# Mutating a minibinder against a Bacteroidota sigma factor

The starting design is a four-helix minibinder that lies against an RNA polymerase sigma factor from Bacteroidota. Its hydrophobic residues gather around the target's C-terminal helix, and its fourth helix also reaches a neighboring one. Every structure and binding outcome here is computed, not measured.

Target sequence: MNTIVIPLGYEKELLSQVREGDVKAFERIYRSYSPRLYGSIFRIVKSVPVTEELLQDVFQRVWEHRKTIDVNLSFKSYLFTIARNLVYDYFNKASRQKLMERYLQAKEMSSSDVFRNQLEEKESEQLLEKAIHQLPPQRRLVYTLCKIEGRSYDEVSRTLGISVSTISDHMVKAAKSIKAYYLSRALLYFIFLACL

Starting binder: SDDELFDFLEKILDKLVDELAKDADDETRKKIRKAARIVKKQLEKMRREGKYEELAARLKAMPEFIFLLKLLYEMIKKEN

Co-folded model of the target and the binder:
Amino acid sequence: MNTIVIPLGYEKELLSQVREGDVKAFERIYRSYSPRLYGSIFRIVKSVPVTEELLQDVFQRVWEHRKTIDVNLSFKSYLFTIARNLVYDYFNKASRQKLMERYLQAKEMSSSDVFRNQLEEKESEQLLEKAIHQLPPQRRLVYTLCKIEGRSYDEVSRTLGISVSTISDHMVKAAKSIKAYYLSRALLYFIFLACL
Amino acid sequence: SDDELFDFLEKILDKLVDELAKDADDETRKKIRKAARIVKKQLEKMRREGKYEELAARLKAMPEFIFLLKLLYEMIKKEN
């Protein structure tokens, strides 16, 4: 399979031609992206026949929805989103509980999924940061010194001039507040999931 | 149809509601349970309409939610 490198400005032109039904432009887009998509899908499903089927499904979906292509948005992101969705759909034909467990633990997906894993880590860090900022100032400082910076309660006690008992109380209440924040956010997401 | 994804989400939602209600006052507890009933009703409607692929797609669009689902699932595992 020959890999074709498409200059950025020329890709936009090819995508406009694909949108209007140009099969030759579609073939060029296919040749440009299929090796990376194949590798990314195979890393997860670890089966040549399944990878080939899913790869074909990605491009069939692109062709079927070609009139909705926005040439000003990242086509790479669009393709990898379709691929990710089709991989998850492939696993949905097994037990949905087992598939959800694989989905929740899937850190070995395509290069798009490596990027998604980095976003999940960033989302995790941002969520914790938001939760910590809900804490009263002294409790936030104690939690940061003990949990984030890893200082002992004795060291923080000497540094801040408060008892180890007071530090322990702050840490318990901080953990409770952070957990409550996470649970409240999860409920909001359940509402978004169900009520669109 | 017996849909394990829908069963999983409803189980997680039940655990979430229990955890939120532990320290809530009576008014907040009522609001939490009302919201949960609305979510359950909508999920059941999606189950009856066979919209599990749409549900999975919505989940994929919410990476912060996936992280939170992992946390809640681990809480259920630890209690068992």

Residues numbered up to 80 are the binder's; all higher numbers are the target's. Binder Leu9, Ile12, Leu13, Leu16, Val39, Phe65 and Leu69 surround target Phe190, with salt bridges from Glu19 to Lys179 and Glu64 to Arg185 nearby. Each candidate is compared with the current lead, initially this design.

## Met46 to Leu, Ala56 to Leu, Met75 to Asn

With these mutations, predicted binding stays put. Met46 only grazes target Leu193 and Ala194, and leucine grazes just Ala194. Position 56 remains out of contact, while Asn75 gives up a faint touch on Lys179. The pose shifts, but the lead is unchanged.

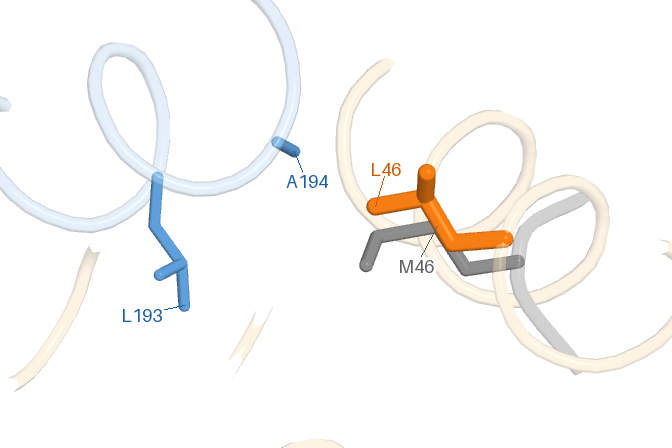
Met46 to Leu near target Leu193 and Ala194, with the old side chain gray, the new one orange and target residues blue. Dashes in these pictures mark polar contacts in a single prediction; only those that persist from model to model count as bonds in the text.

## Arg58 to Ala

With Ala58 in place, the binder is expected to bind about equally well. Arginine lies against target Leu193 and hydrogen-bonds to its backbone; alanine only brushes Leu193 and Leu196 in a shifted pose. That bond appears dispensable, though the lead keeps Arg58.

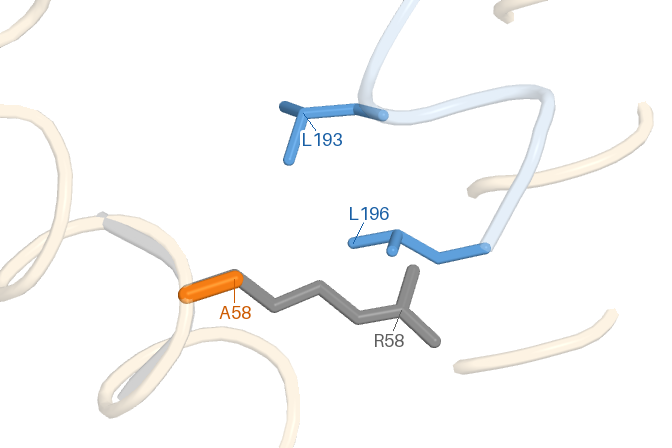
Arg58 to Ala near target Leu193 and Leu196, with the old binder overlaid on the new pose.

## Glu4 to Tyr, Leu69 to Met, Lys70 to Tyr

According to the structural model, this set leaves binding essentially unaffected. As the pose moves, Tyr4 finds target Gln105 and Tyr70 hydrogen-bonds to Arg116, but position 69 loses its packing on Phe190. Gains and losses may cancel, and none is carried forward.

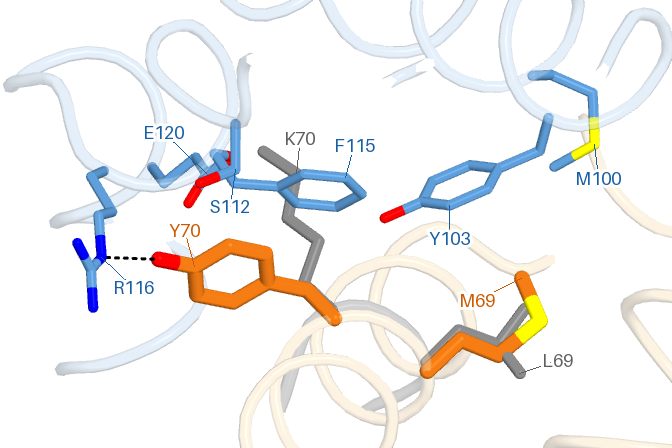
Lys70 to Tyr and Leu69 to Met near target Met100 and Arg116, with the old binder overlaid on the new pose.

## Phe8 to Ile

For the Ile8 variant, predicted affinity stays level. Neither side chain touches the target consistently in this pose, which probably explains the indifference. Phe8 stays.

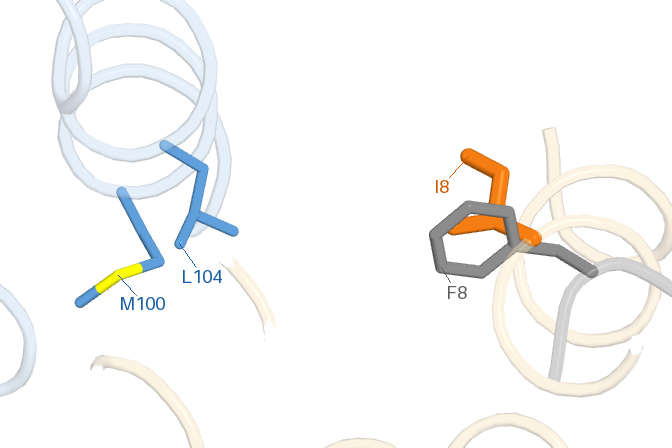
Phe8 to Ile, shown with target Met100 and Leu104.

## Leu16 to Tyr

With Tyr16, predicted binding goes down sharply. Leucine nestles among target Leu183, Ala186, Leu187 and Phe190. Tyrosine keeps those neighbors and adds a hydrogen bond to the Leu183 backbone, but the pose shifts, parting Glu19 from Leu183 and Leu20 from Leu187. The ring is probably too bulky here, and Leu16 remains.

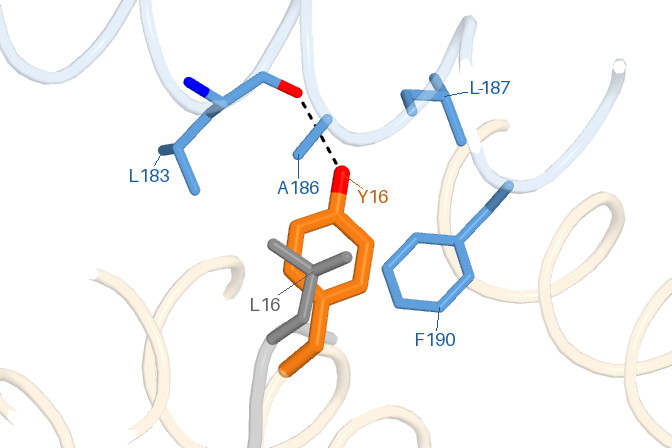
Leu16 to Tyr among target Leu183, Ala186, Leu187 and Phe190, with the old binder overlaid on the new pose.

## Ile12 to Ala

With Ala12 in place, the binder is expected to bind much as before. Isoleucine's packing on target Phe190 dwindles to a light touch and the pose shifts; the other residues around that ring may compensate. The lead keeps Ile12.

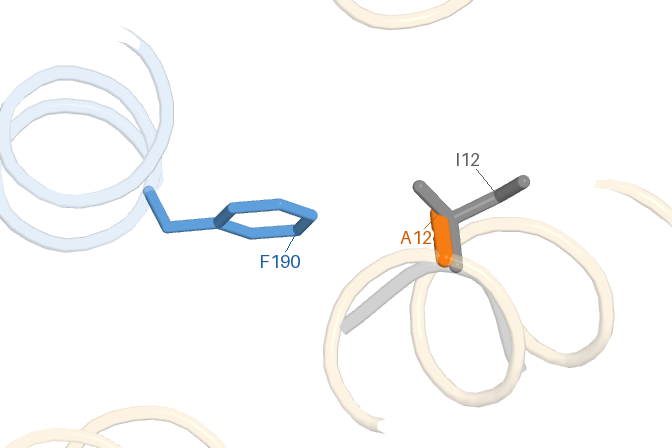
Ile12 to Ala beside target Phe190, with the old binder overlaid on the new pose.

## Lys11 to Met, Ala56 to Lys, Ile66 to Gly

According to the structural model, these mutations increase binding. Positions 11 and 56 previously have no stable contacts; now Met11 rests on target Arg96 and Leu99, and Lys56 on Ala106. Ile66 grazes Glu120, while glycine sits lightly against Tyr103, Lys107 and Glu120.

The pose shifts, adding a backbone hydrogen bond between Ser1 and Arg102 and salt bridges from Asp2 to Arg102 and Glu4 to Lys98. Removing the side chain at 66 may let this target helix approach, but no mutation can be credited alone. This candidate becomes the lead.

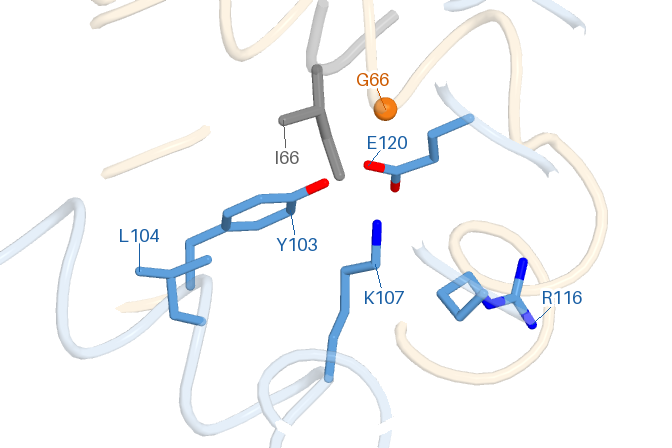
Ile66 to Gly near target Tyr103, Lys107 and Glu120.

## Leu20 to Tyr

For the Tyr20 variant, predicted affinity holds level with the current lead. Tyrosine retains leucine's contacts with target Leu183 and Leu187 and adds Ser184, while the Asp2 salt bridge disappears. There seems to be room for a ring here, but Leu20 stays.

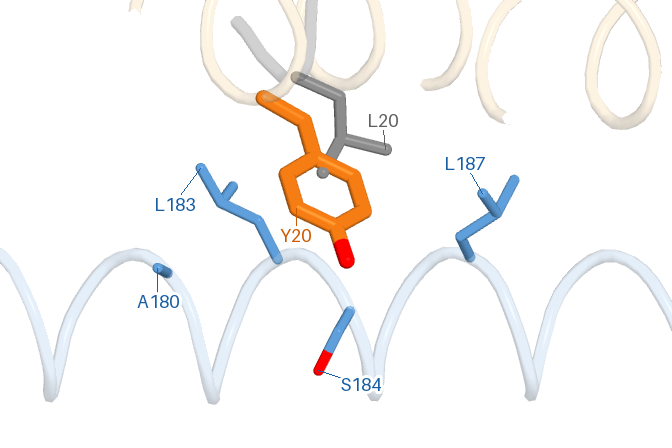
Leu20 to Tyr beside target Leu183, Ser184 and Leu187.

## Leu9 to Phe, Gly66 to Ser, Tyr73 to Val

With this trio, predicted binding goes down. Phe9 meets target Phe190 and Leu193 as leucine does, but Ser66 loses glycine's light contacts, and Val73 keeps Met100 while losing Arg96. The polar links from Ser1, Asp2 and Glu4 also vanish, suggesting a looser hold on that helix. The responsible mutation is unclear, and all are dropped.

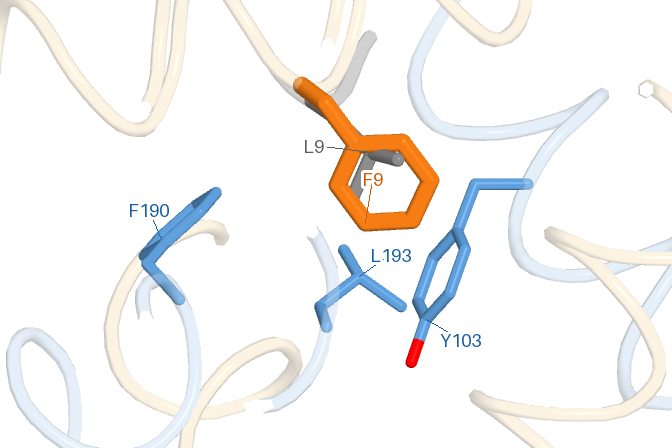
Leu9 to Phe near target Tyr103, Phe190 and Leu193.

## Glu4 to Ala, Arg58 to Ala, Lys60 to Gln

With these in place, the binder is expected to bind about the same. Ala4 forfeits the salt bridge to target Lys98, and Ala58 the hydrogen bonds to the Leu193 and Leu196 backbone. Gln60 leaves Lys107 but preserves the backbone hydrogen bond with Arg116. The charges seem inessential, and the lead stands.

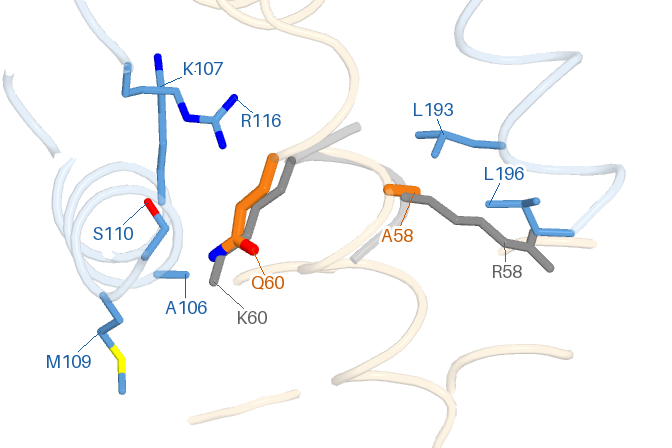
Lys60 to Gln and Arg58 to Ala near target Lys107, Arg116, Leu193 and Leu196.

## Leu71 to Trp

According to the structural model, Trp71 increases binding. Leucine rests only on target Tyr182, whereas tryptophan also spans Lys179 and Leu183. Its broad ring likely buries more nonpolar surface, including the lysine's hydrocarbon stem. This single mutation joins the lead.

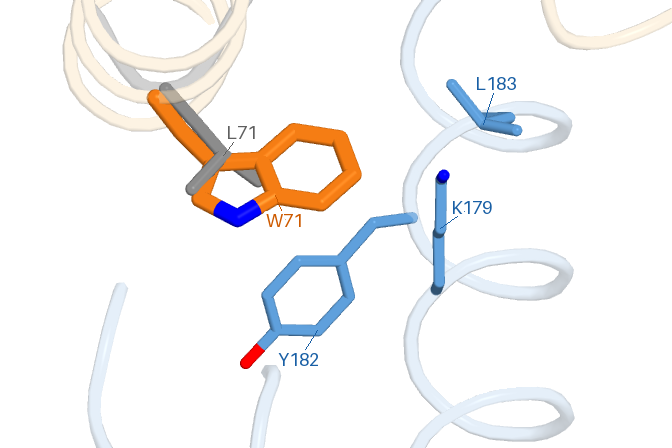
Leu71 to Trp beside target Lys179, Tyr182 and Leu183.

## Lys41 to Arg, Met46 to Tyr, Gly66 to Arg

For this variant, predicted affinity falls steeply, and the binder cannot be placed reliably. In the lead, Lys41 is off the interface, Met46 skims target Leu193, and Gly66 lies near Tyr103, Lys107 and Glu120. Arginine might crowd that last site, but the contacts cannot establish a cause. The lead is retained.

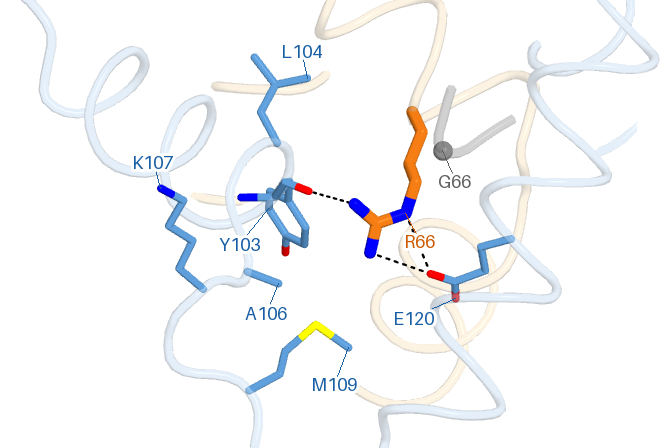
Gly66 to Arg, shown with target Tyr103, Lys107 and Glu120.

## Asp2 to Glu, Met11 to Ile, Lys60 to Gln

With these mutations, predicted binding stays put. Glu2 loses the salt bridge to target Arg102, Ile11 leaves Arg96 and only brushes Leu99, and Gln60 lets go of Arg116. The contacts do not explain why these losses cost so little. The lead is unchanged.

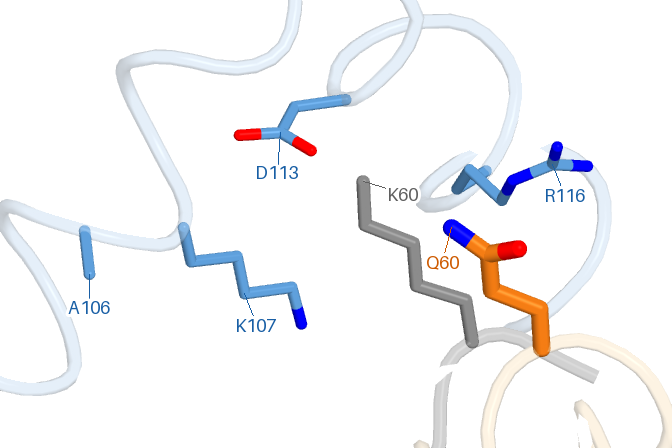
Lys60 to Gln near target Lys107 and Arg116.

## Glu4 to Gln, Phe65 to Trp, Phe67 to Leu

With this set in place, the binder is expected to bind far worse. Gln4 loses the Lys98 salt bridge, a loss tolerated earlier. Trp65 adds target Ala186 to phenylalanine's partners Tyr189, Phe190 and Leu193, while Leu67 trades Leu127 and Tyr182 for Glu120 and Glu123. Crowding at 65 or lost aromatic packing at 67 could be responsible, and the set is discarded.

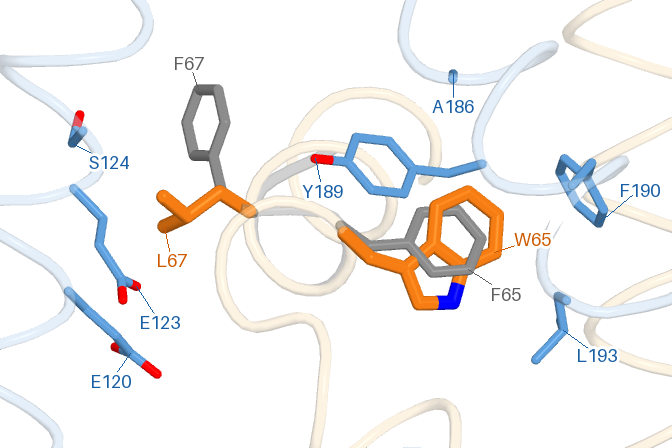
Phe65 to Trp and Phe67 to Leu near target Glu123, Ser124, Tyr189 and Phe190.

## Ser1 to Glu

According to the structural model, Glu1 leaves binding about unchanged. The backbone hydrogen bond with target Arg102 fades to a marginal contact, and no salt bridge replaces it, perhaps because chain ends are mobile. Ser1 stays.

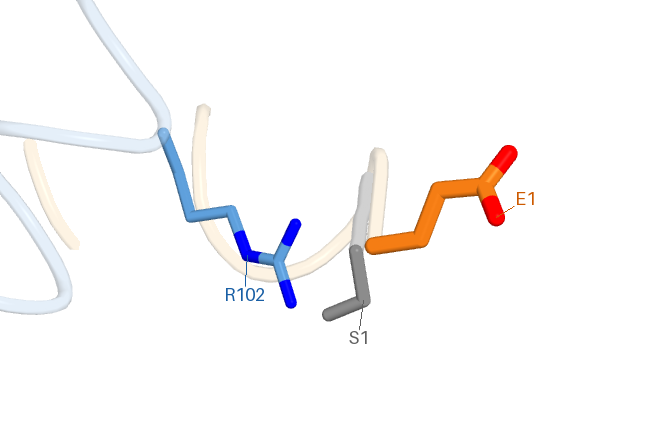
Ser1 to Glu beside target Arg102.

## What the target wants from a binder

The best design carries Lys11 to Met, Ala56 to Lys, Ile66 to Gly and Leu71 to Trp. Its interface is modelled with confidence, and it is predicted to bind far better than the starting design.

Final binder: SDDELFDFLEMILDKLVDELAKDADDETRKKIRKAARIVKKQLEKMRREGKYEELKARLKAMPEFGFLLKWLYEMIKKEN

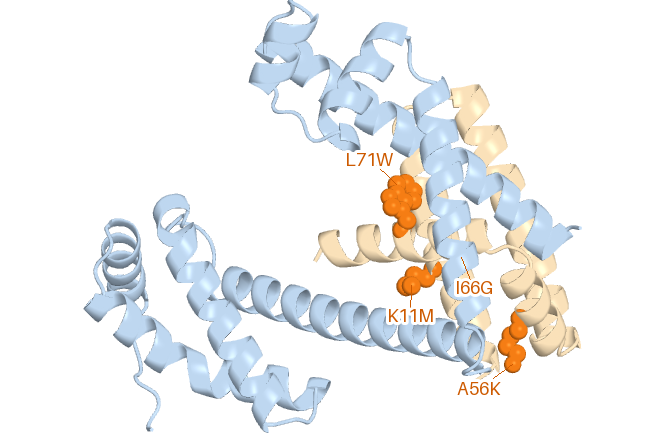
The final complex, with the target pale blue, the binder pale orange and side chains that differ from the start as orange spheres.

The predictions favor a hydrophobic core around the target's C-terminal helix: leucines at binder positions 9, 16 and 68, phenylalanines at 65 and 67, and tryptophan at 71 across Lys179, Tyr182 and Leu183. They also favor covering the target helix from Arg96 to Lys107, which comes with Met11, Lys56 and Gly66 together. Polar contacts from positions 1, 2, 4, 58 and 60 appear more negotiable.

The clearest thing to avoid is tyrosine at 16, even though it adds a hydrogen bond. Replacing Gly66, or changing Phe65 and Phe67, also looks risky, although that evidence comes only from combined mutations.